Engineer: What surface of the target, a molybdopterin-binding protein, does this nanobody cover?

The target sequence is: MKVSARNKLAGTVKEVRLGAVMAIVKVQVGDNIVEAAITKDSAEDLGLKAGDQVTAMIKSTSVMIMK

The starting binder is: EVQLVESGGGLVQPGGSLRLSCAASGRSVSGYWMAWYRQAPGKGRELVAGIFPDGDTEYADSVKGRFTISRDNAKNTLYLQMNSLRPEDTAVYYCVAGLAASGSDILIMLKSLMYWGQGTLVTVSS

Predicted complex (target, then binder):
Amino acid sequence: MKVSARNKLAGTVKEVRLGAVMAIVKVQVGDNIVEAAITKDSAEDLGLKAGDQVTAMIKSTSVMIMK
Amino acid sequence: EVQLVESGGGLVQPGGSLRLSCAASGRSVSGYWMAWYRQAPGKGRELVAGIFPDGDTEYADSVKGRFTISRDNAKNTLYLQMNSLRPEDTAVYYCVAGLAASGSDILIMLKSLMYWGQGTLVTVSS
């Protein structure tokens, strides 16, 4: 299935680290780790924890390409 | 729990139009990622169109310019306007809603909190 507007990366939550207002979520996607900064409240609303099956959806404009 | 019920499918000639509706119940879906998927006979499910919590939309290349996704948060309803229909659009169309944790550039969507409707059949045939 091809996604043209947003990158959709299926993976497993490796770690959730809660700060005061933000959470850092590490998602294992194949051999790579995607690190996401999301709001603490939204992480808690989902009950997000290590082992959860997730999709990380990343705006195409937020991706940099280096040669 | 969110329940999704699709309607508006049917038989239509090539070049015709249909409008699909997906009524959500159980709770408001205004903060959800919502999408239409379709499954043609003998094929896997594919994303047709999606709408994000911030209002951004996305489309499969095969439907871009012909289909329009929209939502009405007051009616808790998702729509798909399908124009210039082709035989290749024949499929069961599913409404999908997913609750997500949000950051500025990224959403994390928990697979166990994705909801699917039962589908509505669209047949495009002469």

Analyst: It covers an exposed strand, the hydrophobic patch beside it and several basic side chains. The binder's CDR3 pairs its backbone with target Q53, T55, M57 and K59, while acidic CDR2 residues meet target R6, K8 and K59. Numbering is sequential along each chain, with no antibody scheme. Every structure here is modelled, and every binding effect is a prediction rather than a measurement.

Engineer: If the starting binder acquires K111H in CDR3, which way does binding move?

Analyst: Upward, the prediction says, so H111 carries forward. Like lysine, it rests against target Q53 and pairs with its backbone. It also contacts target V54 and hydrogen-bonds to that residue's backbone and to T55, which probably secures this end of the paired strands.

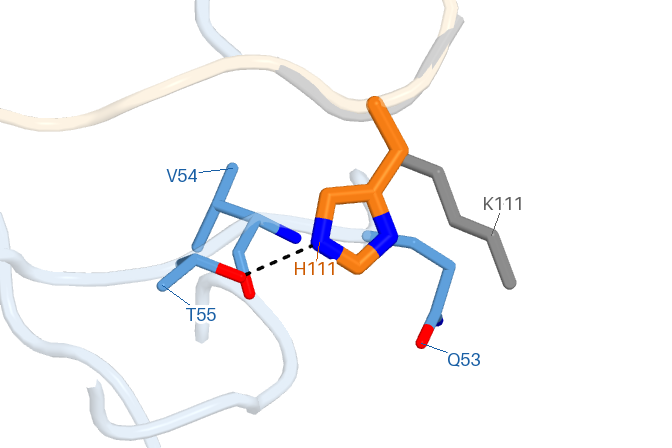
K111H beside target Q53, V54 and T55, with the old side chain gray, the new one orange and target residues blue. Here and below, any dashes link polar atoms that lie close in one sampled model; the text counts only contacts that most of the models share.

Engineer: What does H111P do to the interaction?

Analyst: It is predicted to loosen it, so histidine stays. Proline still touches target V54 but loses the hydrogen bonds. It has no backbone NH to donate, which likely makes it a poor fit for strand pairing.

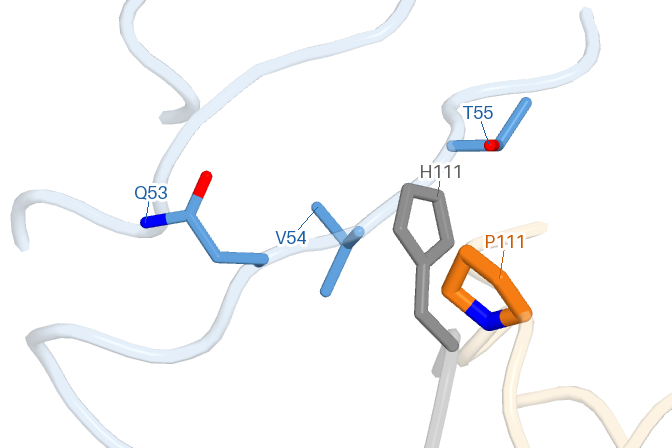
H111P beside target Q53, V54 and T55.

Engineer: Do D56R in CDR2 and S104R in CDR3 together give stronger binding than the best design so far?

Analyst: No, predicted binding weakens, and neither is kept. Binder D56 forms salt bridges with target R6 and K59, while binder S104 only grazes target A37 and K59. Neither arginine can be placed reliably. Charge repulsion is plausible, but this trial cannot separate the two replacements.

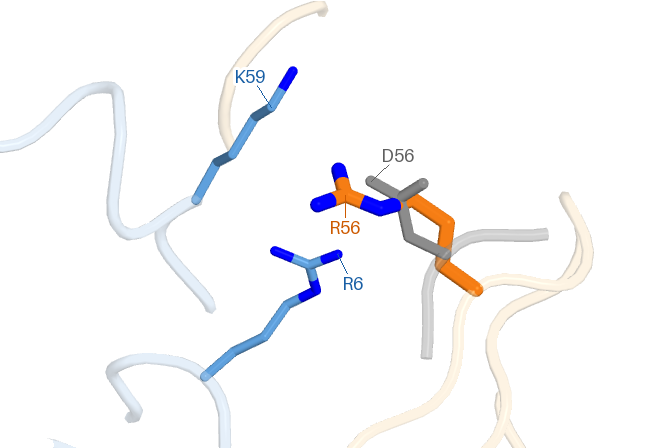
D56R beside target R6 and K59.

Engineer: Does F52E in CDR2 compromise binding?

Analyst: No, predicted binding is about the same, and F52 stays. Phenylalanine lies against target R6 and M57, whereas glutamate forms a salt bridge with R6. Binder L107 gains contact with that arginine, but binder D56 loses its bridge to it, so the gains and losses may cancel.

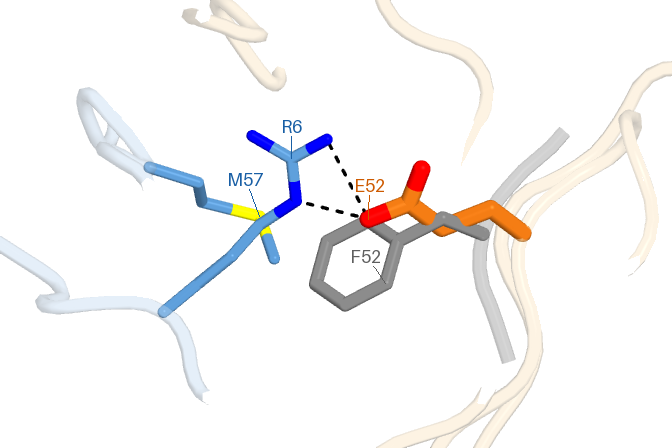
F52E beside target R6 and M57.

Engineer: Where does binding go with S102M in CDR3?

Analyst: Probably nowhere; the prediction is about flat, and serine remains. Both residues hydrogen-bond to target T39 and S42 through their own backbone, which may be why the side chain matters little.

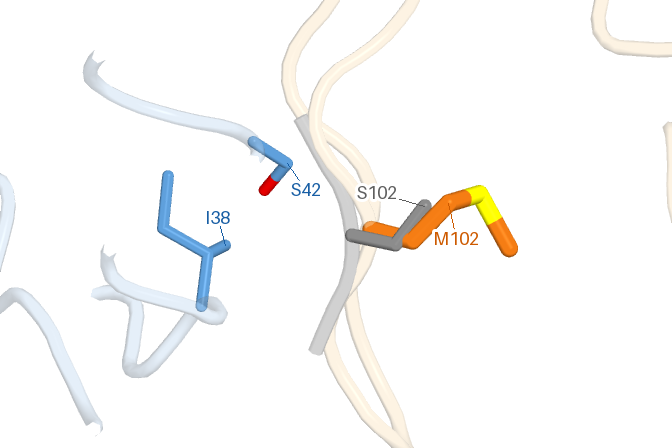
S102M beside target I38 and S42.

Engineer: Tell me what W33S in CDR1 does to the interaction.

Analyst: It loosens the modelled interaction greatly, so tryptophan stays. Its ring lies against target M57, while serine's placement is uncertain. A small polar side chain probably cannot replace that broad hydrophobic surface.

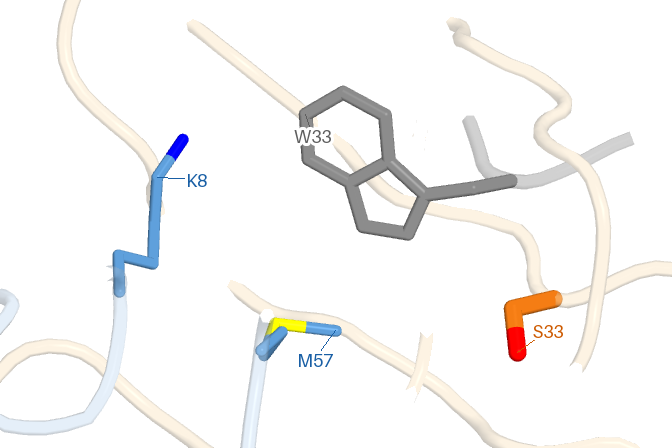
W33S beside target K8 and M57.

Engineer: Do A100V and I106V, both in CDR3, bring stronger binding?

Analyst: Yes, stronger binding is predicted, and both carry forward. Position 100 only brushes target L46 either way, and position 106 keeps target A36 but gives up I58. Elsewhere, binder W33, A101 and L110 gain contact with target K8, L46 and L48, respectively, while binder F52 loses target M57 and binder D56 its bridge to target R6. The interface may settle differently, but neither replacement can take the credit alone.

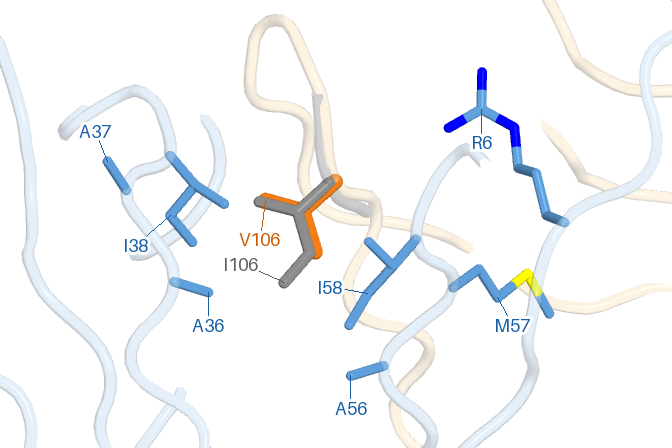
I106V among target residues including A36, M57 and I58.

Engineer: Do V100W and G103R in the same loop compromise binding?

Analyst: Yes, severely in the prediction, and both are dropped. Binder V100 makes only glancing contact with target L46, as binder G103 does with target A37 and I38. Neither new side chain has a dependable position. The loop may not accommodate such bulk, though either replacement could be responsible.

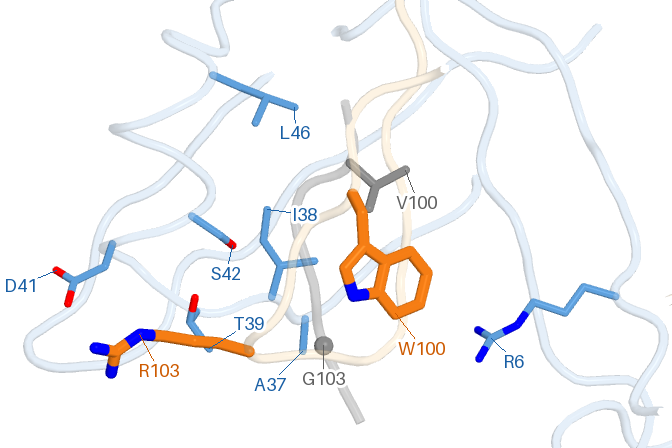
V100W and G103R laid onto the earlier design's pose, near target A37, I38 and L46.

Engineer: If the best design so far takes F52W, which way does binding move?

Analyst: Downward, by prediction, so F52 stays. Phenylalanine here contacts target R6, while tryptophan instead reaches V3, M57, I58 and K59. Binder D54 and D56 gain salt bridges to target K59, but binder D56 and T57 lose their hold on target M1, K2 and S4. Those losses near the target's N-terminus may outweigh the added contacts.

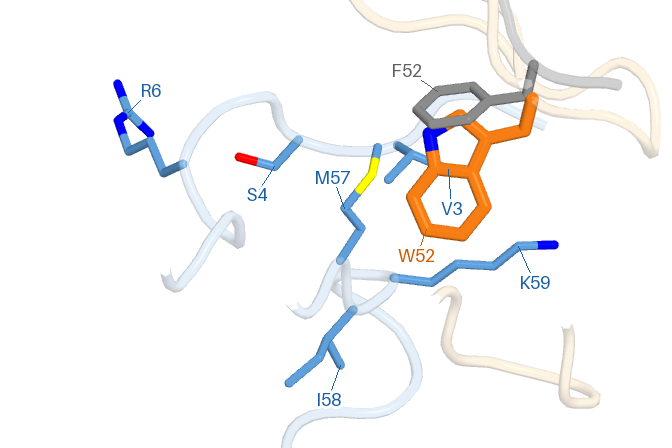
F52W beside target V3, S4, R6, M57, I58 and K59.

Engineer: What does L107V in CDR3 do to the interaction?

Analyst: It tightens the computed interaction, and V107 carries forward. The backbone bond to target M57 persists, while the side chain shifts from target R6 onto M57. Valine's branched shape favors strands, which may help here. Binder F52 also regains target M57, and binder Y59 pairs with the backbone of target V3 and A5, as binder D56 and T57 release the target's first few residues.

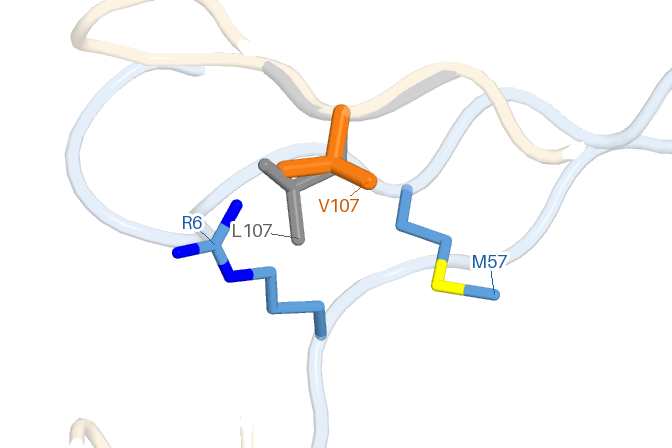
L107V beside target R6 and M57.

Engineer: Does M109F, further along CDR3, strengthen binding?

Analyst: No, predicted binding weakens sharply, so methionine stays. Both residues pair with the backbone of target T55 and lean on M57, so the local contacts don't explain it. However, binder W33 loses target M57, and binder Y59 and K64 lose hydrogen bonds to target A5 and S4. A rigid ring may disturb neighbours that flexible methionine accommodates.

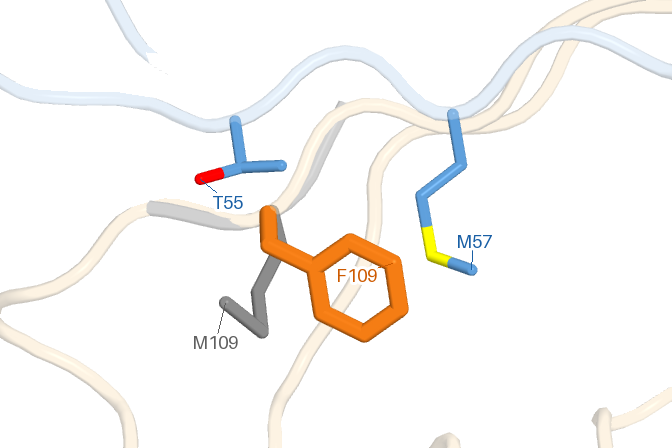
M109F beside target T55 and M57.

Engineer: Does V107Q compromise binding relative to the best design so far?

Analyst: Yes, a large loss is predicted, and valine remains. Glutamine keeps the backbone bond and adds a hydrogen bond to target R6, but gives up packing against M57. Binder Y59 and K64 also lose their bonds to target V3, A5 and S4. The new polar contact apparently cannot repay those losses.

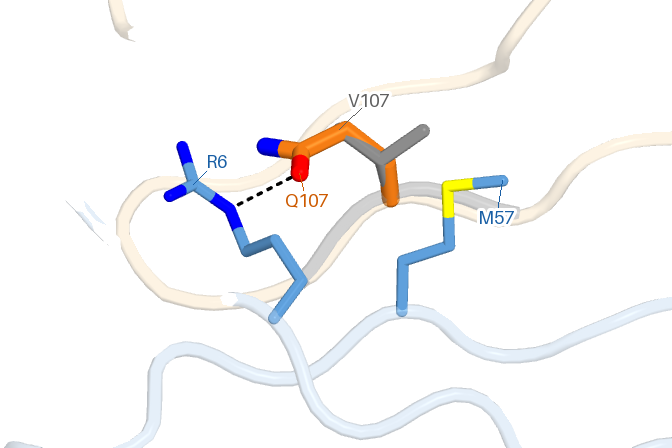
V107Q beside target R6 and M57.

Engineer: Suppose CDR3 acquires L99K. Where does binding go?

Analyst: Upward, as modelled, and K99 carries forward. Leucine rests against target L46. Lysine preserves that contact and adds a salt bridge to target D45. Its long hydrocarbon stem and charged tip seem suited to this helix, where hydrophobic and acidic residues sit side by side.

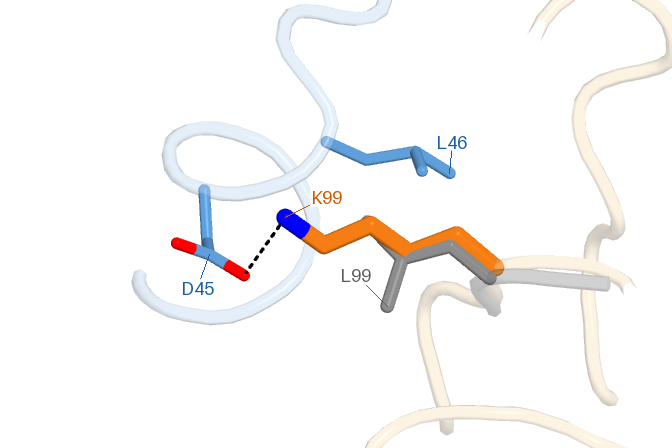
L99K beside target D45 and L46.

Engineer: Tell me what F52V does to the interaction.

Analyst: It is expected to loosen it, so F52 stays. Valine keeps contact with target R6 but loses M57. Binder Y59 also lets go of target K2, V3 and A5, although binder D56 gains a bridge to target K59. Valine may be too short, and unlike glutamate it offers no salt bridge of its own in exchange.

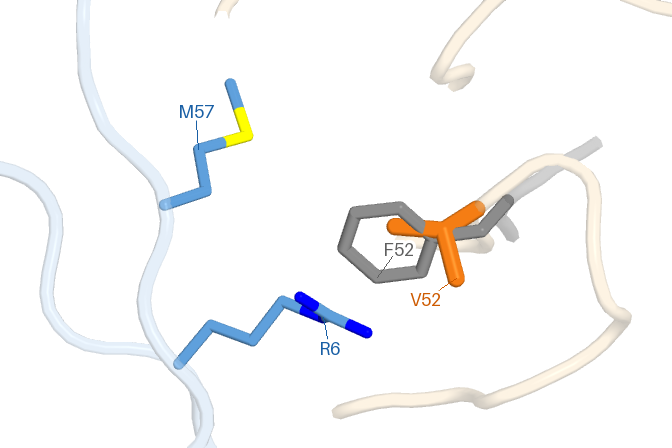
F52V beside target R6 and M57.

Engineer: Does Y59Q in CDR2 give stronger binding?

Analyst: No, predicted binding roughly matches the best design so far, and tyrosine remains. Both residues touch target K2 and pair with the backbone of V3 and A5, which suggests the ring is dispensable. Binder D56 loses its bridge to target R6, and binder K64 its bond to target S4, without evident cost.

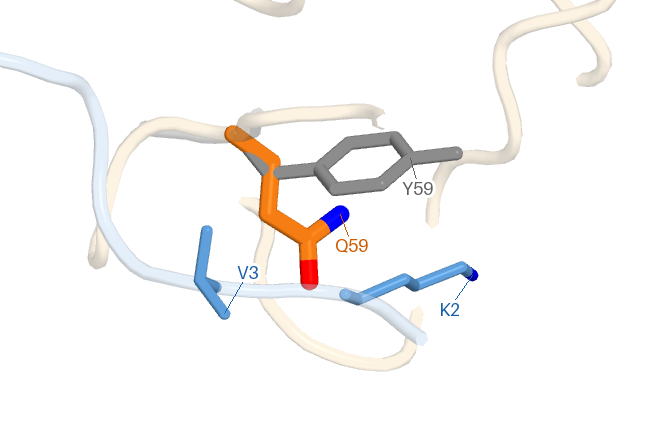
Y59Q beside target K2 and V3.

Engineer: Does G103L in CDR3 compromise binding?

Analyst: Yes, predicted binding falls steeply, so glycine stays. Where glycine hardly meets target A37 and I38, leucine presses against both, plus M22 and T39. Binder D56 and V106 gain contacts too. Yet binder S102 loses its backbone hydrogen bond to target S42, and binder S104 and D105 lose theirs to target K59. Glycine probably permits the loop shape those bonds need.

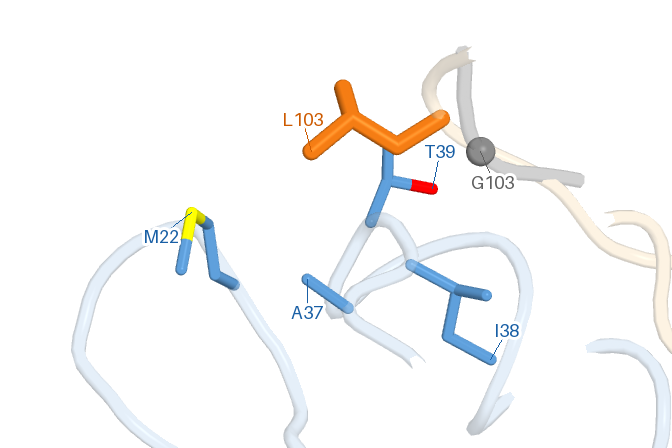
G103L beside target M22, A37, I38 and T39.

Engineer: Which design comes out best overall?

Analyst: The one combining L99K, A100V, I106V, L107V and K111H. It is predicted to bind far better than the start, and its interface is modelled with confidence.

Its sequence is: EVQLVESGGGLVQPGGSLRLSCAASGRSVSGYWMAWYRQAPGKGRELVAGIFPDGDTEYADSVKGRFTISRDNAKNTLYLQMNSLRPEDTAVYYCVAGKVASGSDVVIMLHSLMYWGQGTLVTVSS

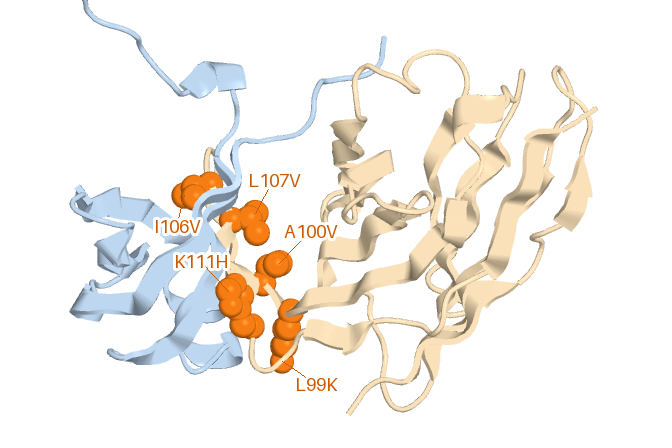
The whole final complex, with the target pale blue, the binder pale orange and side chains that differ from the start as orange spheres.

Engineer: What does this target want from a binder?

Analyst: The predictions favor a CDR3 that pairs with the exposed strand and sets binder V106, I108 and L110 against the hydrophobic patch around target A36, L46 and V54. They favor surrounding target M57 with the binder's aromatic W33 and F52, compact V107 and flexible M109, although glutamate is tolerated at 52. At the edges, they prefer histidine at binder 111 for hydrogen bonds and lysine at 99 to reach target D45, with acidic CDR2 residues facing target R6 and K8. The valines at binder 100 and 106 are supported only as a pair, while 59 and 102, which bond through their backbone, each tolerate the alternative tried.

On the binder, the predictions argue against proline at 111, serine at 33, glutamine at 107, phenylalanine at 109, tryptophan or valine at 52, arginines at 56 and 104 together, and bulk in place of G103. In these models, extra side-chain contact tends to be a poor trade when it costs backbone hydrogen bonds.